Client: What is this target, and what are we starting from? These are the two sequences.

Target: MFRYNADATAYIESRVSPQREICQALRELILGNFQHMVEEYKWRYPAYYYQRRRICLIGGFKHHANIELFYGAHLKDSKGQIAGLGKHTRHIKFTSLKEIDAPYLVDLVQQSITLSQTNPRR
Starting binder: MPEEIDERELRAAVARAYEELYRASGPPSVETVVARILREWGIDRDRDPENVQDVYIAALEIVYDYQ

Co-folded model of the target and the binder:
């Protein structure tokens, strides 16, 4: 977890609880399970890139935290938690740490990485 | 939209803004499209951060994923 982006860290640490802790858990899940994932700070949010392809970003807000999945509309969603109306980008919202299902999210991120390698324009 | 943005309406507005900006000055950046929408919809970057993220996501999709 020493691959933290300084601006992304400042963003996460400035969130109110419990969103701060949720965002920190999400960043640790993403960076801890994908060794070559790169954390950047883009569009005012922590954003995650694999081999220069954007994969997801996270945010912490007044009533929830989220993960935005840039390939979200194209993922096999075993738990049906992906929401939104985007042609490609979809999201999952979290109101507590208990809602973070690590195996489920890791699978979605892995699928996103795979799609990013076969759809380079994204 | 200060409280909850209708995603369908937002996406339509972003697409329209993109087209207008494109015609005026060529392909706009994500930041240019976002700035246009935040102004038109009266969204404050500091007071409405969730709405700001929604605008960024819609703009990213239009600017980068419009195929």
């Amino acid at each position: 977890m020493f691959r933290y982006n300084a601006d992304a860290t400042a963003y996460i640490e400035s969130r109110v609880s419990p969103q701060r802790e949720i965002c920190q858990a999400l960043r640790e899940l993403i960076l801890g399970n994908f060794q070559h994932m790169v954390e950047e700070y883009k569009w005012r949010y922590p954003a995650y890139y694999y081999q220069r392809r954007r994969i997801c970003l996270i945010g912490g807000f007044k009533h929830h935290a989220n993960i935005e999945l840039f390939y979200g509309a194209h993922l096999k969603d075993s738990k049906g938690q992906i929401a939104g109306l985007g042609k490609h980008t979809r999201h999952i919202k979290f109101t507590s740490l208990k809602e973070i299902d690590a195996p489920y999210l890791v699978d979605l991120v892995q699928q996103s990485i795979t799609l990013s390698q076969t759809n380079p324009r994204r | 939209m200060p409280e909850e943005i209708d995603e369908r309406e937002l996406r339509a507005a972003v697409a329209r803004a993109y087209e207008e900006l494109y015609r005026a000055s060529g392909p706009p950046s994500v930041e240019t499209v976002v700035a246009r929408i935040l102004r038109e919809w009266g969204i404050d970057r500091d007071r409405d951060p969730e709405n700001v993220q929604d605008v960024y996501i819609a703009a990213l999709e239009i600017v980068y994923d419009y195929q």

Consultant: The target is a YdhG-like domain-containing protein from the Terrabacteria group, and the sequence may be one domain of it. The binder is a 67-residue minibinder. Every structure here is computed, and so is every effect on binding, so any of them may be mistaken.

Client: What does the target's site look like?

Consultant: It mixes aromatic and basic residues. W43, Y45, F61 and F70 offer rings; R15, R44, R54, K87, K93 and R121 carry positive charge; E68 is an acid among them. A loop running from G84 to H88 exposes backbone that can hydrogen-bond.

The binder covers this mostly with helix 3. There P49, E50 and Q53 sit over the target's Y45, F61 and H64, L60 lies against W43 and F70, and E61 reaches the loop at K87 and H88. From helix 1, E7 holds the same loop at L85 and G86.

Client: Take the mutant with E7H on helix 1 and V30F on helix 2. Does it leave binding intact?

Consultant: No, the pair is predicted to impair binding badly, so the starting design stays the best design so far. E7's side chain hydrogen-bonds to the target's backbone at L85 and G86, while V30 only grazes W43. The mutant has no reliable predicted placement. Histidine gives up glutamate's negative charge and flexible chain, which may cost that grip, but V30F could share the blame.

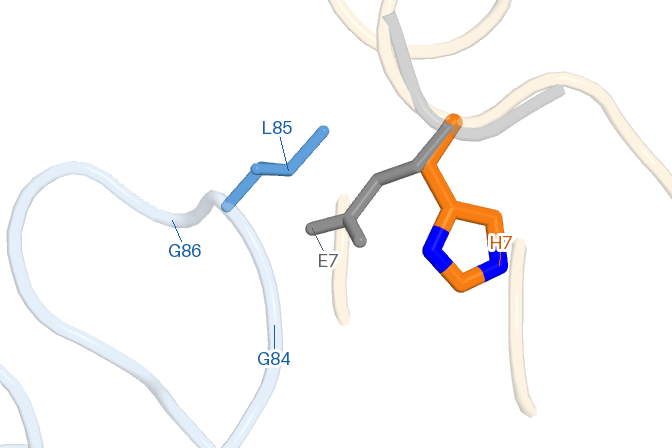
E7H beside the target's G84, L85 and G86, with the old side chain in gray, the new one in orange and the target's residues in blue. Throughout, dashed lines are the polar contacts of just the one model drawn; some don't hold up in repeat predictions, and the text doesn't count them.

Client: Next, P49M and L60W, both on helix 3. Does this mutant bind the target more tightly than the best design so far?

Consultant: No, less tightly, by prediction, and it is set aside. P49 touches F61 and its backbone hydrogen-bonds to Y45; L60 nestles against W43 and F70. The model finds no dependable arrangement for the mutant. Tryptophan is much bulkier than leucine and may not fit, though the pair leaves the cause open.

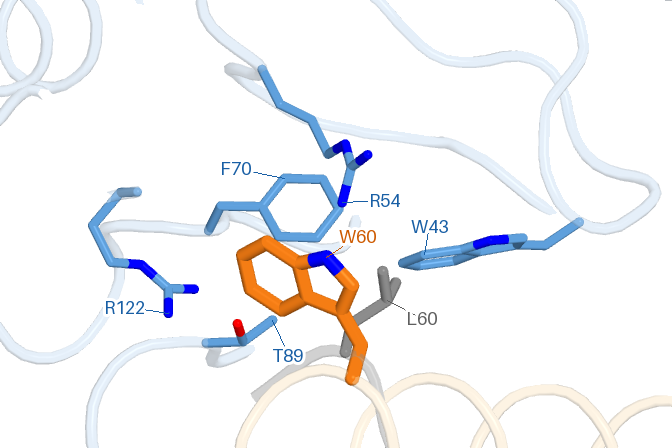
L60W with the target's W43, R54, F70, T89 and R122.

Client: The same two positions, now as P49E and L60D. Which direction does the affinity for the target move?

Consultant: Upward, and by a large predicted margin, so this mutant becomes the best design so far. E49 keeps the contacts P49 had and adds a salt bridge to the target's R15. D60 gives up F70 but stays against W43 and forms salt bridges with R54 and R122. Two new acids facing arginines probably help, though their shares can't be separated.

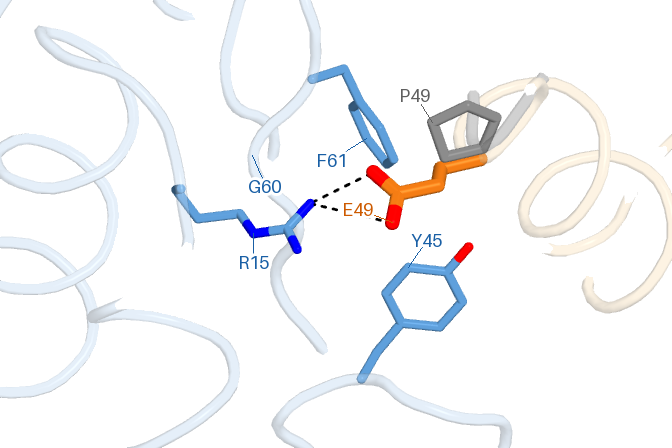
P49E with the target's R15, Y45, G60 and F61.

Client: On that design, Y56T and E61R, again on helix 3. Is the mutant likely to be stickier toward the target?

Consultant: No, it is predicted to be far less sticky, and it isn't kept. Y56 lies against W43. E61 touches G86, K87 and H88, and its side chain hydrogen-bonds to the target's backbone from K87 to T89. Neither replacement has a trustworthy modelled position. Arginine puts positive charge beside K87, a likely problem, and threonine removes a ring from W43.

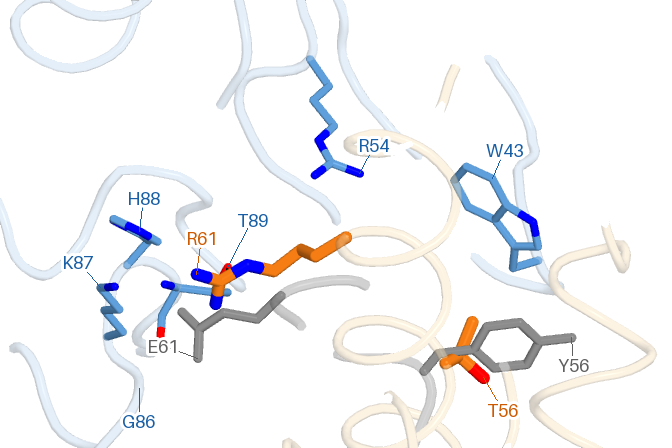
E61R and Y56T with the target's W43, R54, G86, K87, H88 and T89.

Client: What about D46N, in the loop before helix 3, with E61M? Does binding stay intact?

Consultant: No, binding is predicted to suffer heavily, and the best design so far is unchanged. D46 forms a salt bridge with the target's R44, and E61 makes the loop contacts just described. The mutant's pose can't be relied on. Both substitutions remove a negative charge from near basic residues, which plausibly weakens the fit.

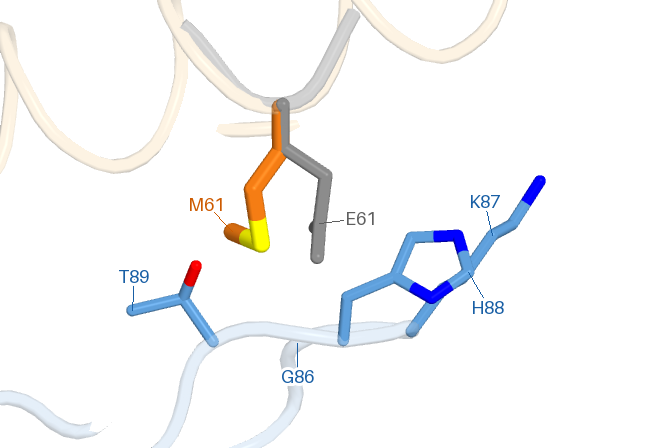
E61M with the target's G86, K87, H88 and T89.

Client: Now R11W on helix 1 and Q53F on helix 3. Does the mutant bind more tightly than the best design so far?

Consultant: No, about as tightly, according to the prediction, so it isn't carried forward. R11 only skims the loop near L85, whereas W11 rests on L85 and G86. Q53 contacts Y45, L57 and F61 and hydrogen-bonds to N66; F53 covers the same patch and reaches E68, without the hydrogen bond. Added ring contact may offset lost polarity.

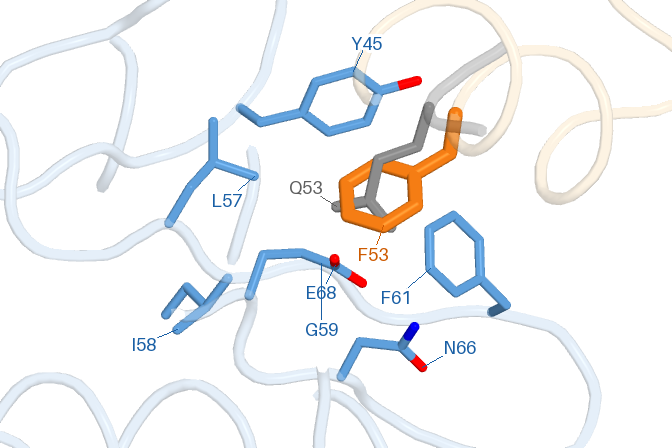
Q53F with the target's Y45, L57, I58, G59, F61, N66 and E68.

Client: With E7Y on helix 1 and E50L on helix 3, which direction does the affinity move?

Consultant: Downward, the prediction says, and the mutant is dropped. Y7 still touches L85 and G86 but loses E7's hydrogen bond to L85's backbone. L50 touches F61 and H64 but loses E50's hydrogen bond to H64 and salt bridge to K93. Trading two acids for uncharged side chains likely costs more polar contact than the new surface repays.

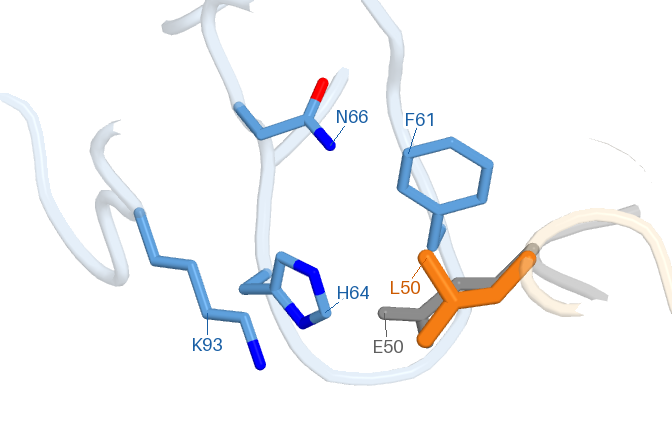
E50L with the target's F61, H64, N66 and K93.

Client: Q53N and Y64K, both on helix 3: is this mutant likely to be stickier?

Consultant: No, likely less sticky, as modelled, so the best design so far stands. N53 keeps Y45 and F61 but loses L57 and the hydrogen bond to N66. Y64 lies along R121 and R122; K64 keeps only R122 and comes close to R54, another positive charge. A shorter side chain and that repulsion are both plausible causes.

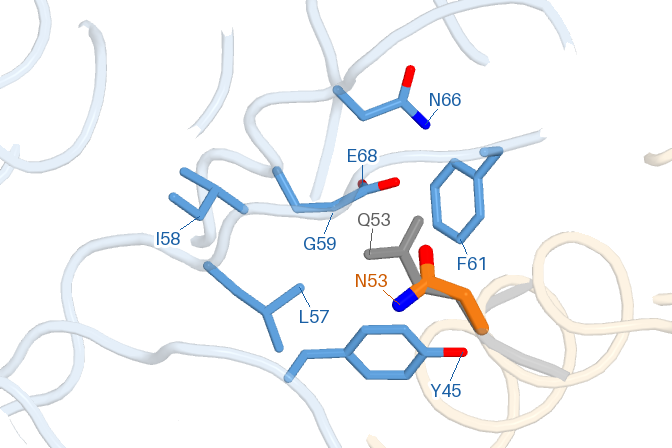
Q53N with the target's Y45, L57, I58, G59, F61, N66 and E68.

Client: Q53N again, this time with its neighbour V52Y. Is binding left intact?

Consultant: No, it is predicted to be strongly impaired, and the mutant goes no further. Y52 gains contact with R44 and Y45, where V52 made only a glancing one. N53 swaps the hydrogen bond to N66 for one to E68 and loses its backbone bond to Y45. Those changes look too modest to explain so large a drop.

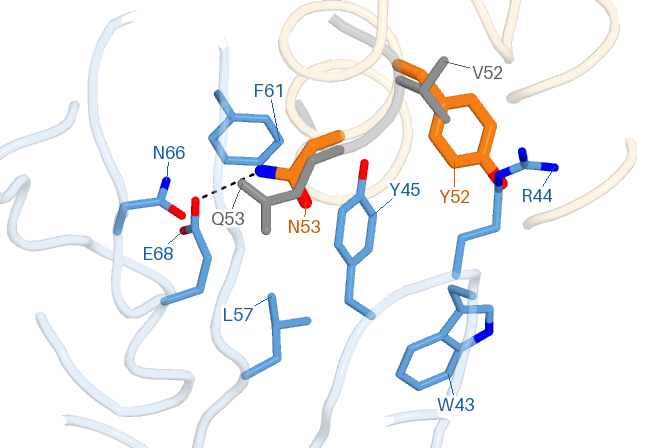
Q53N and V52Y with the target's W43, R44, Y45, L57, F61, N66 and E68.

Client: I57A and Y64E, further along helix 3. Does the mutant bind more tightly than the best design so far?

Consultant: No, far less tightly, by prediction, and it is rejected. I57 sits against E68 and T89, and Y64 against R121 and R122. No convincing pose emerges for the mutant. An acid near two arginines might sound attractive, so charge alone doesn't account for this; lost side-chain bulk at both positions is the likelier reason.

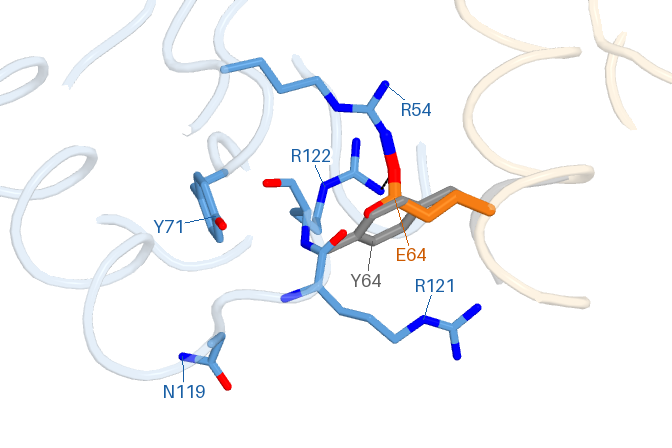
Y64E with the target's R54, Y71, N119, R121 and R122.

Client: I57Y with D65R, near the end of helix 3: which way does the affinity go?

Consultant: Downward, by a wide predicted margin, so nothing carries over. I57 has the contacts already given, and D65 hydrogen-bonds to H88. The model can't place the mutant with any certainty. Tyrosine is larger than isoleucine, and arginine brings positive charge near K87; either could disturb the fit.

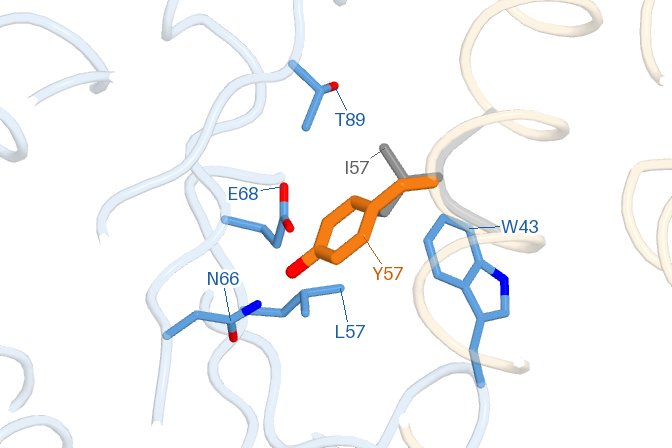
I57Y with the target's W43, L57, N66, E68 and T89.

Client: E49S and V52L, then. Is the mutant likely to be stickier toward the target?

Consultant: No, its stickiness is predicted to be about the same, and the best design so far is kept. S49 loses E49's salt bridge to R15 and most of its contact with Y45 and F61. L52, like V52, makes only light contact. The binder's D48 picks up a salt bridge to R15, which may compensate for the lost charge.

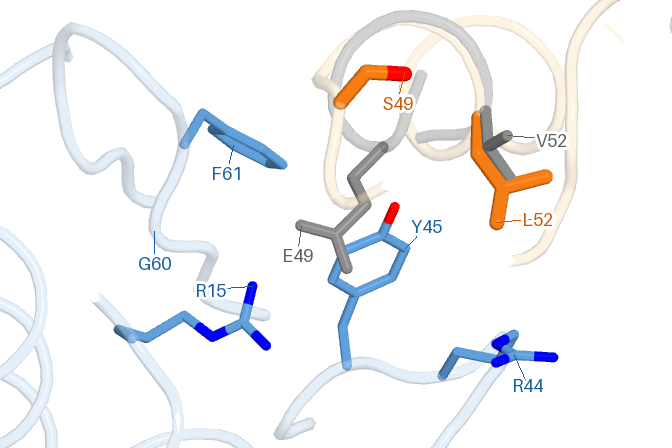
E49S and V52L with the target's R15, R44, Y45, G60 and F61.

Client: E31I on helix 2 and E61D on helix 3. Does this one leave binding intact?

Consultant: Yes, and it is predicted to improve it, so the mutant becomes the best design so far. I31 has no steady contact with the target, and E31 had hardly any. D61 holds H88 and T89, hydrogen-bonds to their backbone, and adds a salt bridge to R121. Keeping the acid while shortening it seems to suit this spot, though E31I was changed too.

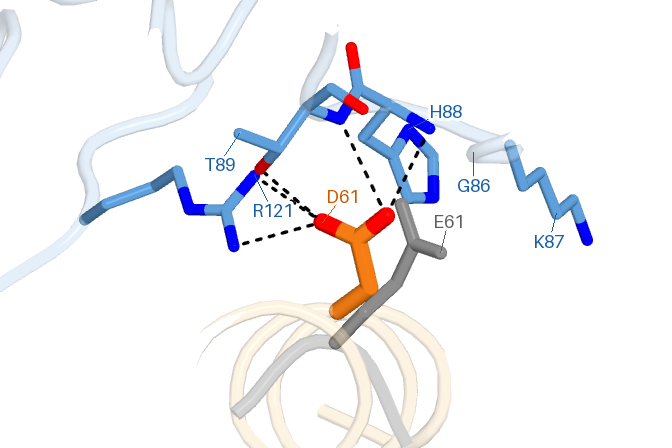
E61D with the target's G86, K87, H88, T89 and R121.

Client: Building on that, R11I and Q53H. Does the mutant bind more tightly than the best design so far?

Consultant: Yes, more tightly, in the prediction, and it takes over as the best design so far. I11 touches L85, just as R11 did. H53 stays on Y45 and F61, keeps the hydrogen bond to N66 and adds one to E68. A ring that is also polar plausibly suits this mixed patch. E50's salt bridge to K93 disappears, so that contact doesn't seem essential.

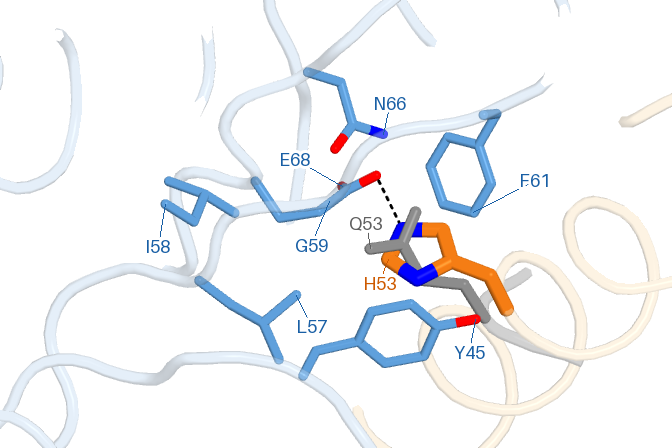
Q53H with the target's Y45, L57, I58, G59, F61, N66 and E68.

Client: I31E, which restores the original residue, together with Y64D. Which direction does the affinity move?

Consultant: Downward, as predicted, so I31 and Y64 stay. E31 makes slight contact with W43. D64 gains salt bridges to R54 and R121 but loses Y64's contact with H88 and its hydrogen bond to N119's backbone. The tyrosine's larger surface may be worth more here than added charge.

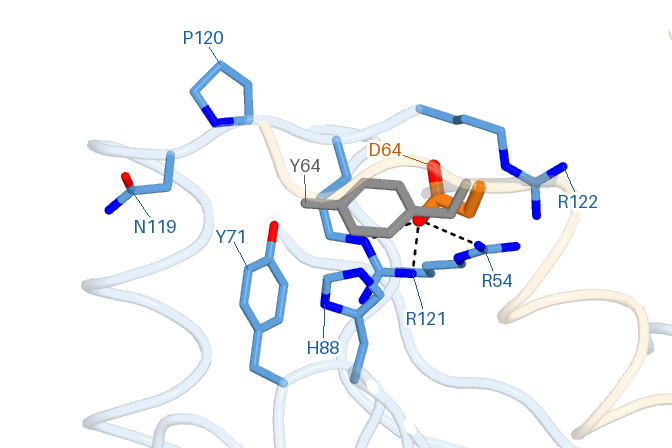
Y64D with the target's R54, Y71, H88, N119, P120, R121 and R122.

Client: R45W in the loop and D61T on helix 3: stickier toward the target?

Consultant: No, far less sticky, if the prediction holds, and the mutant is discarded. R45 lies against R44, while D61 bonds to the loop backbone and forms the salt bridge to R121. The mutant yields no believable placement. Threonine is polar but uncharged, so losing the acid may well matter, with R45W a possible contributor.

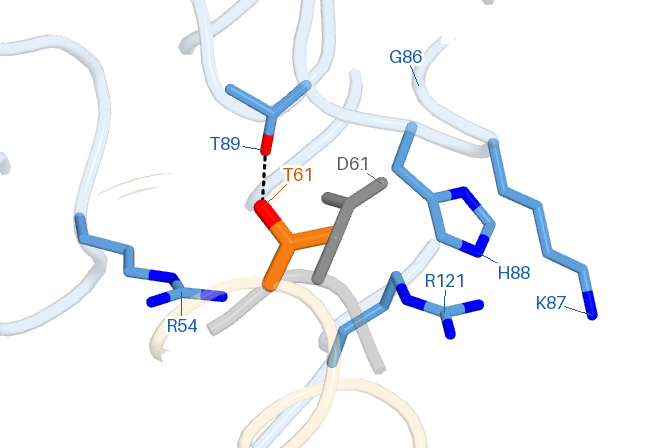
D61T with the target's R54, G86, K87, H88, T89 and R121.

Client: E7L and E50R. Does that mutant leave binding intact?

Consultant: No, binding is predicted to be severely impaired, and the best design so far remains. L7 keeps only a faint touch on L85, without E7's hydrogen bond to its backbone. R50 still reaches F61 and H64 but now sits near K93, like charge facing like. Lost polarity and repulsion both fit the result.

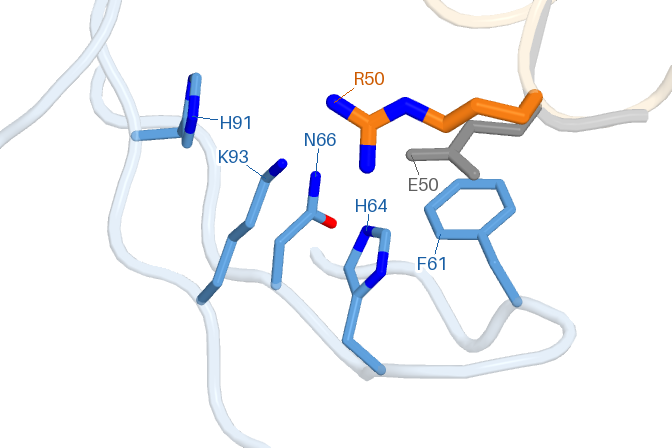
E50R with the target's F61, H64, N66, H91 and K93.

Client: And E7S with D65L: does it bind more tightly than the best design so far?

Consultant: No, much less tightly, the model predicts, so it isn't adopted. E7 has its usual hold on G84 and L85. D65 forms a salt bridge with K87 and a hydrogen bond with H88. The mutant's predicted position is too uncertain to interpret. Serine is short and leucine can't pair with a positive charge, so both contacts are probably weakened.

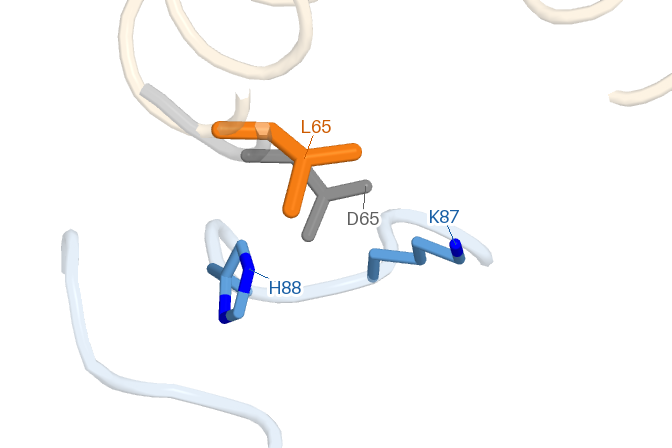
D65L with the target's K87 and H88.

Client: So which design comes out on top?

Consultant: The one carrying R11I, E31I, P49E, Q53H, L60D and E61D, predicted to bind far more tightly than the starting design.

Final binder: MPEEIDERELIAAVARAYEELYRASGPPSVITVVARILREWGIDRDRDEENVHDVYIAADDIVYDYQ

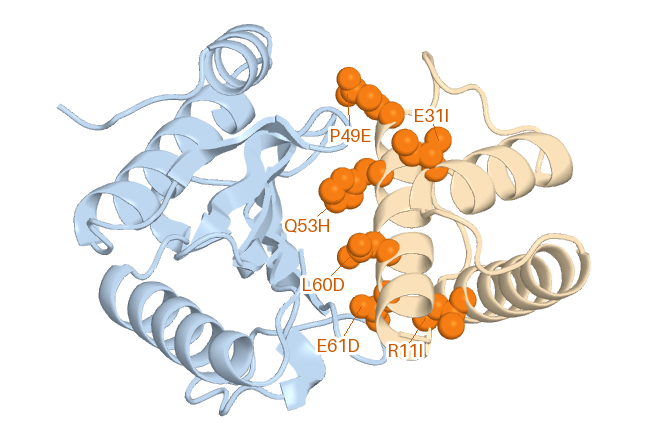
The whole final complex, with the target in pale blue, the binder in pale orange and the side chains that differ from the start as orange spheres.

Client: What does this target want from a binder?

Consultant: The predictions favor acids on helix 3 facing the target's basic residues. Aspartate at 60 meets R54 and R121. Aspartate at 61 does better than glutamate, and arginine, methionine and threonine all do badly there. D65 near K87, and D46 near R44, also look worth keeping.

Position 7 favors glutamate for the loop at L85: histidine, tyrosine, leucine and serine all coincide with losses. Position 50 favors glutamate too, though its link to K93 seems dispensable.

Position 53 favors a side chain that combines a ring with polarity. Histidine leads, phenylalanine holds level with glutamine, and asparagine falls short. Keep Y64, since lysine, glutamate and aspartate all fare worse, and keep the mid-sized, greasy I57. Y56 against W43 is probably useful as well. Position 49 is more tolerant, as serine there costs little when D48 can reach R15.

Avoid positive charge at 50, 61, 64 and 65, and bulk at 60. Hold all of this with some doubt, because every substitution was tested alongside another.